The target, gluconokinase: MIGYYVVMGVSGCGKSTVAEGMARKMRGTYIDGDDLHPQSNIDKMSAGEPLTDEDRWPWLDKVGETLGQGTPPRIIACSALKRAYRDRIIARAGVPVVFVHLHGSYEVLKDRMAKRDGHFMPTKLLDSQLETLEMPGADEPVVTLDIDQPPEDLIAQAVAAVGRMP

The starting binder, a nanobody: QVQLQESGGGLVQAGGSLRLSCAASGSLANFFLTGWYRQAPGKEREFVAGIDRDGDIDYADSVKGRFTISRDNDTVYLQMNSLKPEDTAVYYCAAMAVWDDDYIGDFIYWGQGTQVTVSS

Computed backbone of the complex, before any changes:
Amino acid sequence: MIGYYVVMGVSGCGKSTVAEGMARKMRGTYIDGDDLHPQSNIDKMSAGEPLTDEDRWPWLDKVGETLGQGTPPRIIACSALKRAYRDRIIARAGVPVVFVHLHGSYEVLKDRMAKRDGHFMPTKLLDSQLETLEMPGADEPVVTLDIDQPPEDLIAQAVAAVGRMP
Amino acid sequence: QVQLQESGGGLVQAGGSLRLSCAASGSLANFFLTGWYRQAPGKEREFVAGIDRDGDIDYADSVKGRFTISRDNDTVYLQMNSLKPEDTAVYYCAAMAVWDDDYIGDFIYWGQGTQVTVSS
């Protein structure tokens, strides 16, 4: 298995769990895309301010750069909700990138978000993320997996699915 | 990083009222959600009331019709009427900032809590 992967999806879908599990099974490197935000983005979000796309471009460039400048297999967890964000990551990586889209029904995602630490009313965040999500098109290098299953099975499916890609 | 401080707790007879306040060290206007949780002895912390950035409000079923949440720029309030012994708990103010990826929990800020005791 030699490749560069982004595990994507809305909040609550399990991106970090799957990305870390993939890296372990594939003997590769896991990177959390959230660790790549510039301090200005962290400051803005800590003050409760939403990011703009202008705020996201330097971050997405760093995601792509970090992905493509290391020894494969490399797996980054990153929401990558818009087509333009995915295209930006691919362009900056300079290598073939495959996205693993973790997808679930509204009810599955809502239940998962309610069970995370904080238990704060999560539906507004989920609604915002789903409004932002541009479902990957058939022309994109994306495999889509259903999250409504045990994490171990989902990780195994992800590894198998990316192994079937050219 | 916002800091939150609750006030207004105390001892009250059943059927009475209290007004809780939560002062923030900065503006709450941009926070995705602000609100109140409570924790009774031996129980899990539970949601009480919340108000989002757009002004939409939600209440736990156990407090609907008795509690009212409201917010100014840097303060969130909880008016508690018709108090029952079951409302006895430590009440916590919380504010949630939005993060782009799966880190909702990393940006929930909690106050230190204020005790509410409702005697029979």

The site spans helices and loops of the target. On one side, the binder's CDR1 lies against target Ala47 to Glu49, and its CDR3 covers Met45 and Ser46 and pairs with Arg56. On the other, the binder meets the hydrophobic Phe120, Met121 and Leu125, while CDR2 aspartates pair with target Lys124. Numbering runs sequentially along each chain, not by an antibody scheme.

Nothing here is measured: the structures are predicted, and every effect on binding is a computed judgment of the modelled interface. Each step edits the best binder so far, called the parent sequence, and is compared with it.

The first step is Val98→Glu in CDR3, where the valine only grazes target Leu125. The variant is predicted to bind better and becomes the parent sequence. The glutamate makes only slight contact with target Pro50, while binder Phe32 gains target Ser128 and binder Asn30 loses target Gly48. A polar side chain may suit this loosely packed spot, but the contacts do not clearly explain the gain.

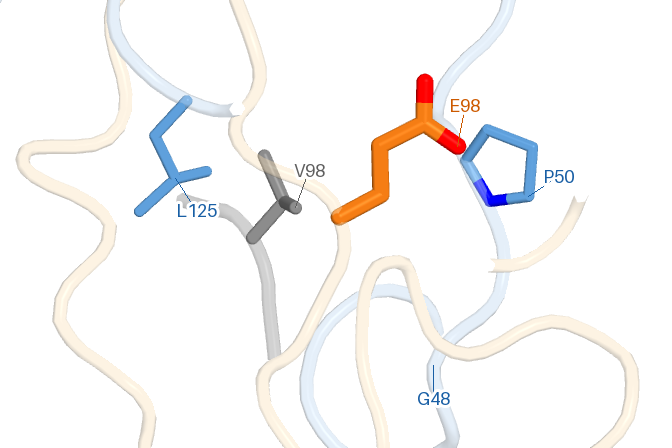
Val98→Glu near target Gly48, Pro50 and Leu125, with the old side chain gray, the new one orange and target residues blue. These views use one predicted model apiece and draw its polar contacts as dashes; only those that persist from model to model count as bonds in the text.

Next comes Phe31→Tyr in CDR1, whose ring rests on target Ala47 and Gly48. Predicted binding is unchanged, and the parent sequence stays. Tyrosine keeps that packing and adds a hydrogen bond to the backbone of target Ser46, which may be worth little more than the bonds to water it replaces.

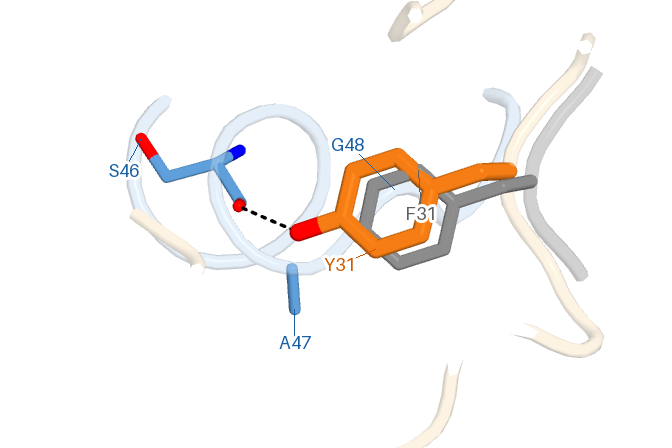
Phe31→Tyr beside target Ser46, Ala47 and Gly48.

Phe31→Val puts a short, branched side chain in place of the same ring. This variant is predicted to bind worse and is set aside. Its position on the target is uncertain, so no new contacts can be assigned. Valine may be too small to cover the surface that the ring does.

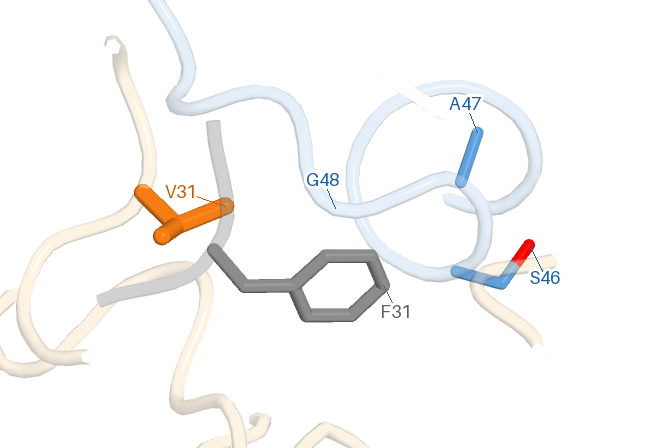
Phe31→Val with target Ser46, Ala47 and Gly48.

Asp102→Phe replaces a CDR3 aspartate that lies against target Cys78 and Ser79 and hydrogen-bonds to the serine. Predicted binding stays about level, so the edit is not kept. The ring settles elsewhere, on target Asp34, His37 and Met45, and the backbone of binder Asp100 takes up a bond to Ser79. New contacts seem to offset the lost ones.

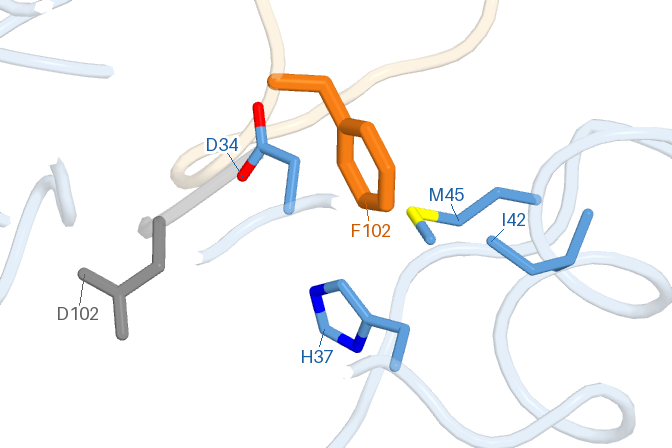
Asp102→Phe among target Asp34, His37, Ile42 and Met45, with the old binder laid onto the new pose.

Phe31→Met offers target Ala47 and Gly48 a flexible chain in place of the ring. Predicted binding is reduced, and phenylalanine stays. The complex cannot be modelled reliably, but the result suggests that hydrophobic bulk is no substitute for a flat face.

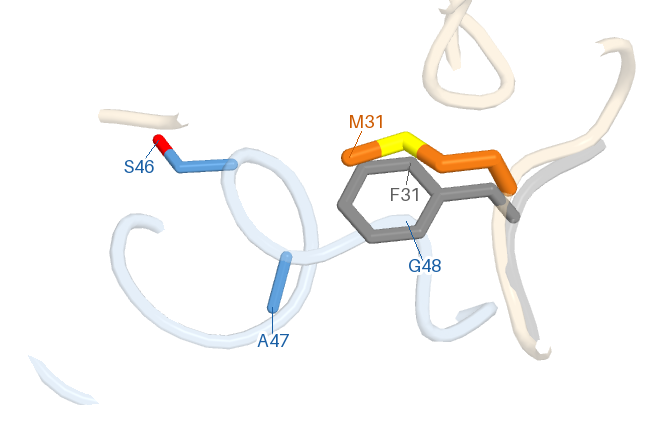
Phe31→Met near target Ser46, Ala47 and Gly48.

The following step combines Phe31→Leu, at the same ring, with Asp56→Gly, which removes a CDR2 salt bridge to target Lys124. The pair is predicted to bind far more weakly and is dropped. No dependable pose emerges, and this step cannot divide the loss between the edits.

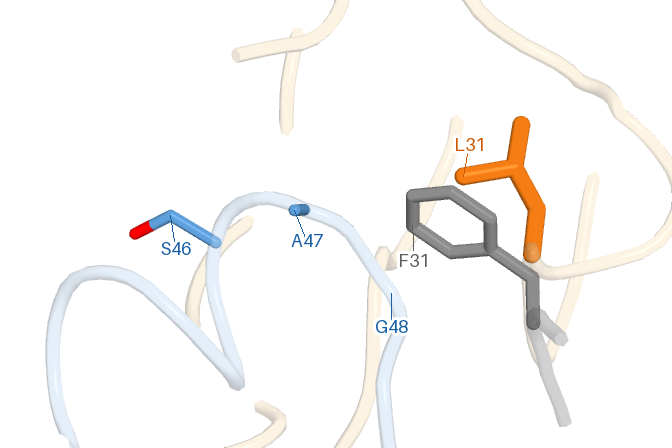
Phe31→Leu with target Ser46, Ala47 and Gly48.

Asp102→Ser shortens and neutralizes the residue that meets target Cys78 and Ser79. Predicted binding hardly moves, and the parent sequence stands. The serine touches target Trp59, and binder Phe32 loses target Ser128. With both large and small replacements tolerated, the aspartate's hydrogen bonds appear dispensable.

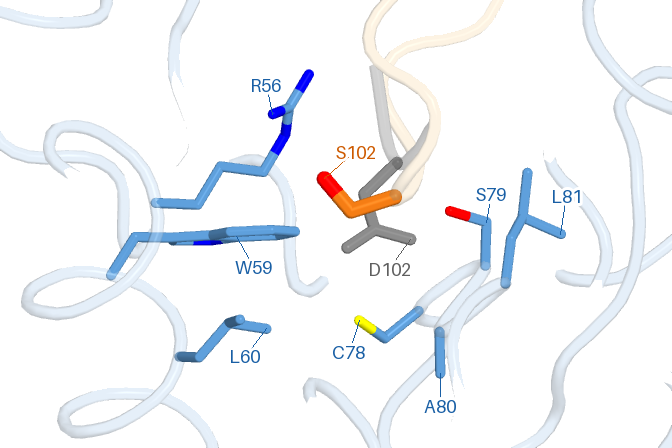
Asp102→Ser near target Arg56, Trp59, Cys78 and Ser79.

In Ile108→Gln, the outgoing CDR3 residue sits against target Phe120. The variant is predicted to bind about as well and is not retained. Glutamine hydrogen-bonds to the backbone of target Gly118, while the binder's framework Phe47 comes into contact with Phe120, perhaps making up for the isoleucine.

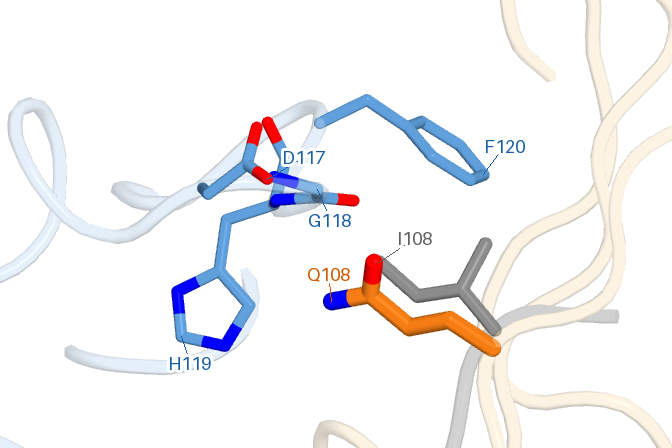
Ile108→Gln beside target Asp117 to Phe120.

Tyr109→Arg exchanges a CDR3 ring that leans on target Ser46. Again predicted binding is unchanged, as is the parent sequence. Arginine hydrogen-bonds to that serine, and binder Met96 gains target Met121. Packing and polar contact seem roughly interchangeable here.

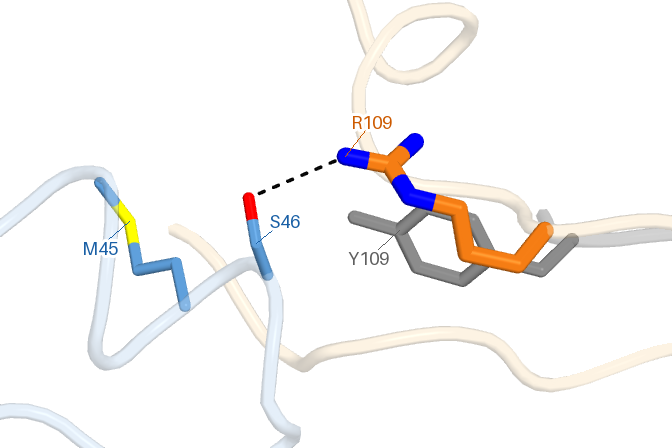
Tyr109→Arg next to target Met45 and Ser46.

Asp56→Asn and Asp101→Gly are made together; the first aspartate pairs with target Lys124, and the second touches target Leu81. This variant is predicted to bind far better, and both edits enter the parent sequence. Asn56 only brushes Lys124, whose salt bridge passes to binder Asp58, and the Gly101 backbone hydrogen-bonds to target Ser11. Binder Ala97 and Trp99 gain target Met45 and His37, respectively. Glycine's flexibility and the reduced negative charge may let CDR3 seat better, though neither edit can be credited alone.

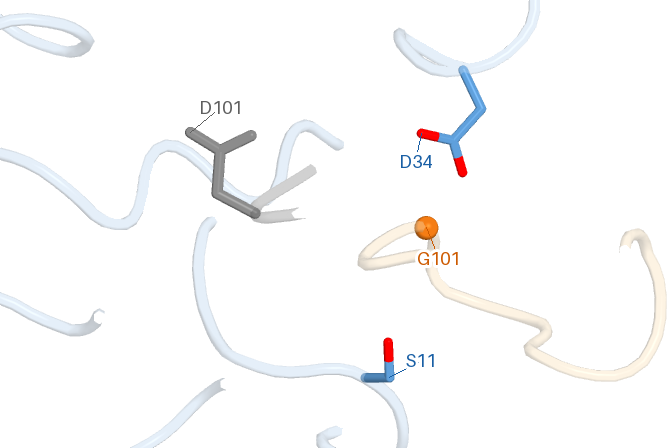
Asp101→Gly near target Ser11 and Asp34, with the old binder laid onto the new pose.

Gly101→Arg and Gly105→Gln add side chains to CDR3 residues whose backbones hydrogen-bond to target Ser11 and Asp117, respectively. Predicted binding is sharply reduced, and the glycines stay. Arg101 keeps its backbone bond and reaches target Asp34, but Gln105 only skims target Arg116 and Asp117. Binder Val2, Asp58 and Ala97 lose their holds on target Ser46, Lys124 and Met45. The loop probably needs compactness or flexibility at one or both positions.

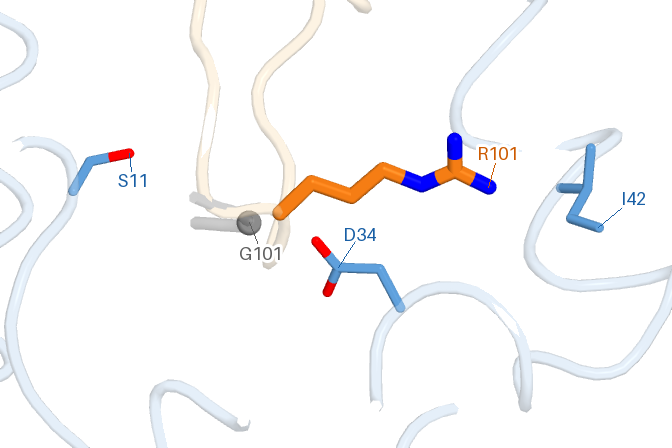
Gly101→Arg with target Ser11, Asp34 and Ile42.

Phe31→Tyr returns, at the ring on target Ala47 and Gly48, alongside Ile104→Arg, whose isoleucine lies against target Asp117 and Leu125. The combination is predicted to bind much worse and is discarded. Tyrosine makes its earlier contacts and arginine forms a salt bridge with target Asp32, but binder Val2, Asp58 and Ala97 lose the same contacts as in the previous step. Since tyrosine alone was neutral in an earlier parent sequence, suspicion falls on the arginine, whose ion pair may not repay the lost packing.

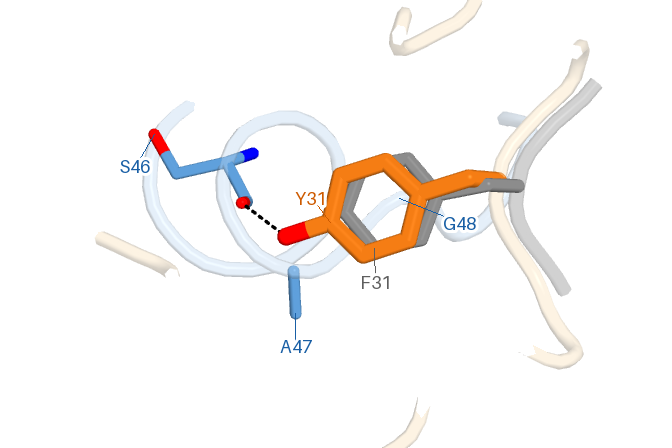
Phe31→Tyr against target Ser46, Ala47 and Gly48.

Asp102→Leu acts on an aspartate that now forms salt bridges with target Lys15 and Arg116 and hydrogen-bonds to target Ser16 and Asp34. Predicted binding is improved, making this the parent sequence. Leucine nestles among target Lys15, Asp32, Asp34 and Ala77, its backbone bonding to Asp34 and Arg116, while binder Tyr103 takes over a bond to Ser16. It may fill this space without the cost of burying a charge near the target's aspartates. The neutral phenylalanine and serine edits were made when this residue sat elsewhere, so they are not direct comparisons.

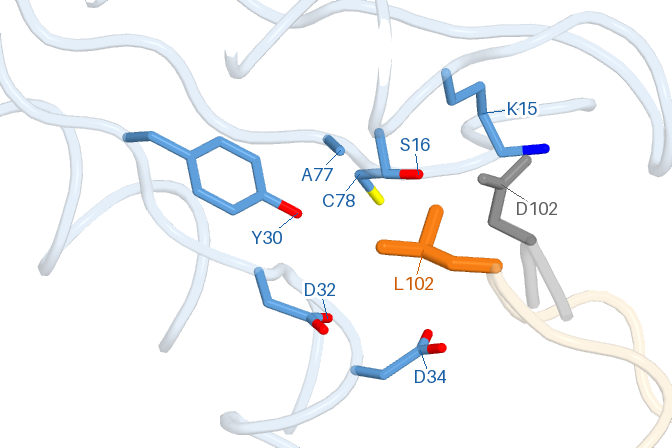
Asp102→Leu among target Lys15, Ser16, Asp32, Asp34 and Ala77.

Phe31→Val is now tried in this parent sequence, where the ring still covers target Ala47 and Gly48. The variant is predicted to bind far more weakly and is not kept. Its pose is again uncertain; the changes in CDR2 and CDR3 apparently do not make the ring dispensable.

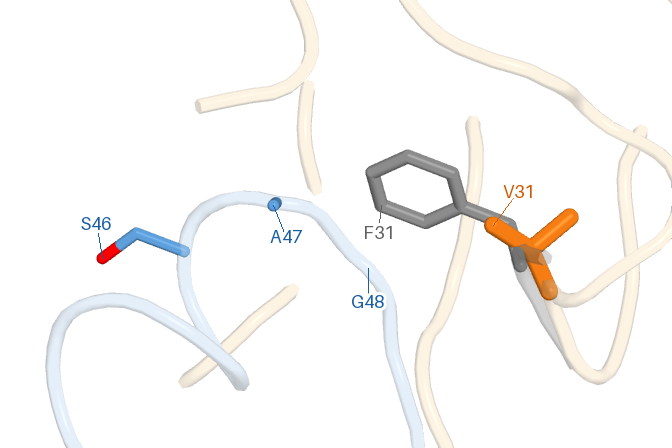
Phe31→Val beside target Ser46, Ala47 and Gly48.

Met96→Tyr alters a CDR3 side chain packed against target Met121 and Leu125. Predicted binding falls steeply, so methionine remains. Tyrosine makes only glancing contact with target Phe120 and Pro122, and binder Glu98, Asp100 and Phe107 lose target Ser128, Gln129 and Ile42, respectively. The rigid ring probably cannot fit where methionine bends, and so disturbs the loop.

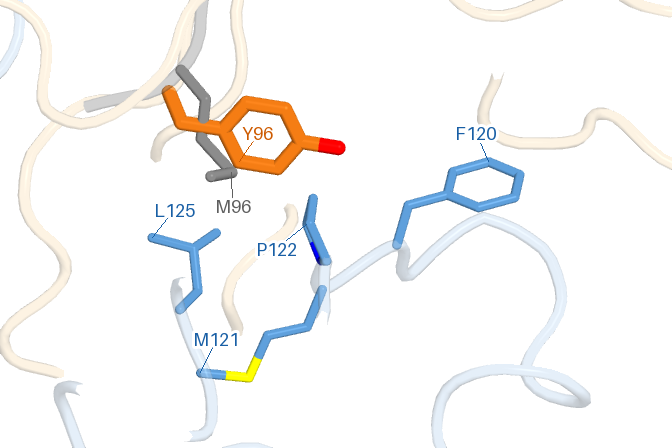
Met96→Tyr near target Phe120, Met121, Pro122 and Leu125.

Phe31→Leu, this time alone, replaces the ring on target Ala47 and Gly48. It is predicted to bind far worse, leaving the parent sequence as it is. There is no trustworthy pose to inspect, but leucine, like valine and methionine, lacks the aromatic face that this spot seems to favor.

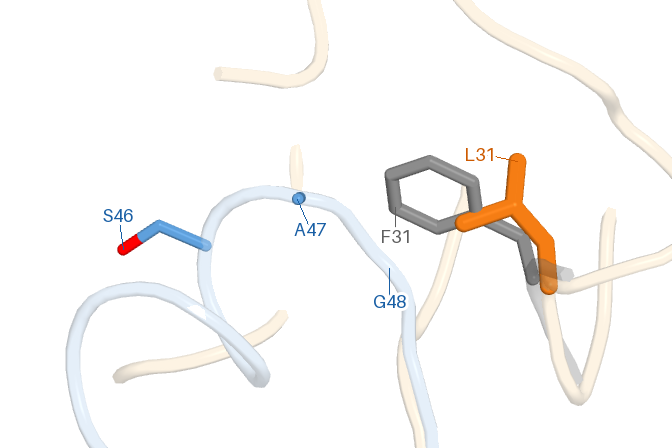
Phe31→Leu near target Ser46, Ala47 and Gly48.

The best design overall carries Asp56→Asn, Val98→Glu, Asp101→Gly and Asp102→Leu. It is predicted to bind far more tightly than the starting nanobody, with a confidently modelled interface.

Its sequence: QVQLQESGGGLVQAGGSLRLSCAASGSLANFFLTGWYRQAPGKEREFVAGIDRDGNIDYADSVKGRFTISRDNDTVYLQMNSLKPEDTAVYYCAAMAEWDGLYIGDFIYWGQGTQVTVSS

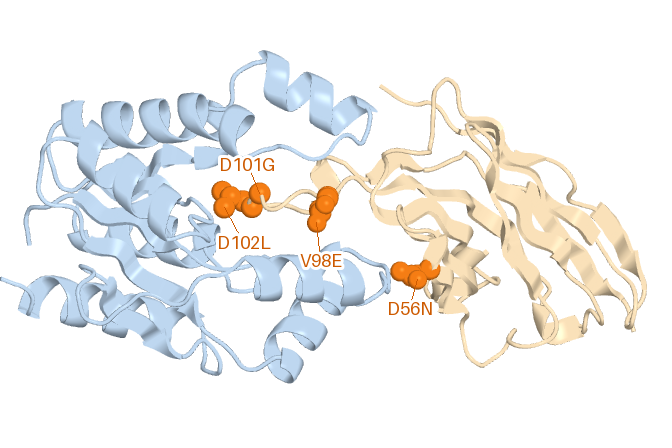
The whole final complex, with the target pale blue, the binder pale orange and the side chains that differ from the start as orange spheres.

Against this target, the predictions favor an aromatic ring at binder position 31, over target Ala47 and Gly48, and a flexible hydrophobic chain at 96, against target Met121 and Leu125. In CDR3 they also favor leucine at 102, between target Lys15 and Asp34, and glutamate at 98, which in the final model hydrogen-bonds to target Ser128. Asparagine at 56, glycines at 101 and 105 and isoleucine at 104 are favored on the weaker evidence of paired edits, while 108 and 109 tolerate the polar replacements tried.

Binder Trp99 and Phe107 on target Met45, and the salt bridges from binder Asp52 and Asp100 to target Lys124 and Arg56, also support the modelled interface, though none is edited. The predictions argue against aliphatic residues or methionine at 31, tyrosine at 96 and bulky replacements for both glycines at once. They also caution against giving up hydrophobic packing merely to gain a salt bridge.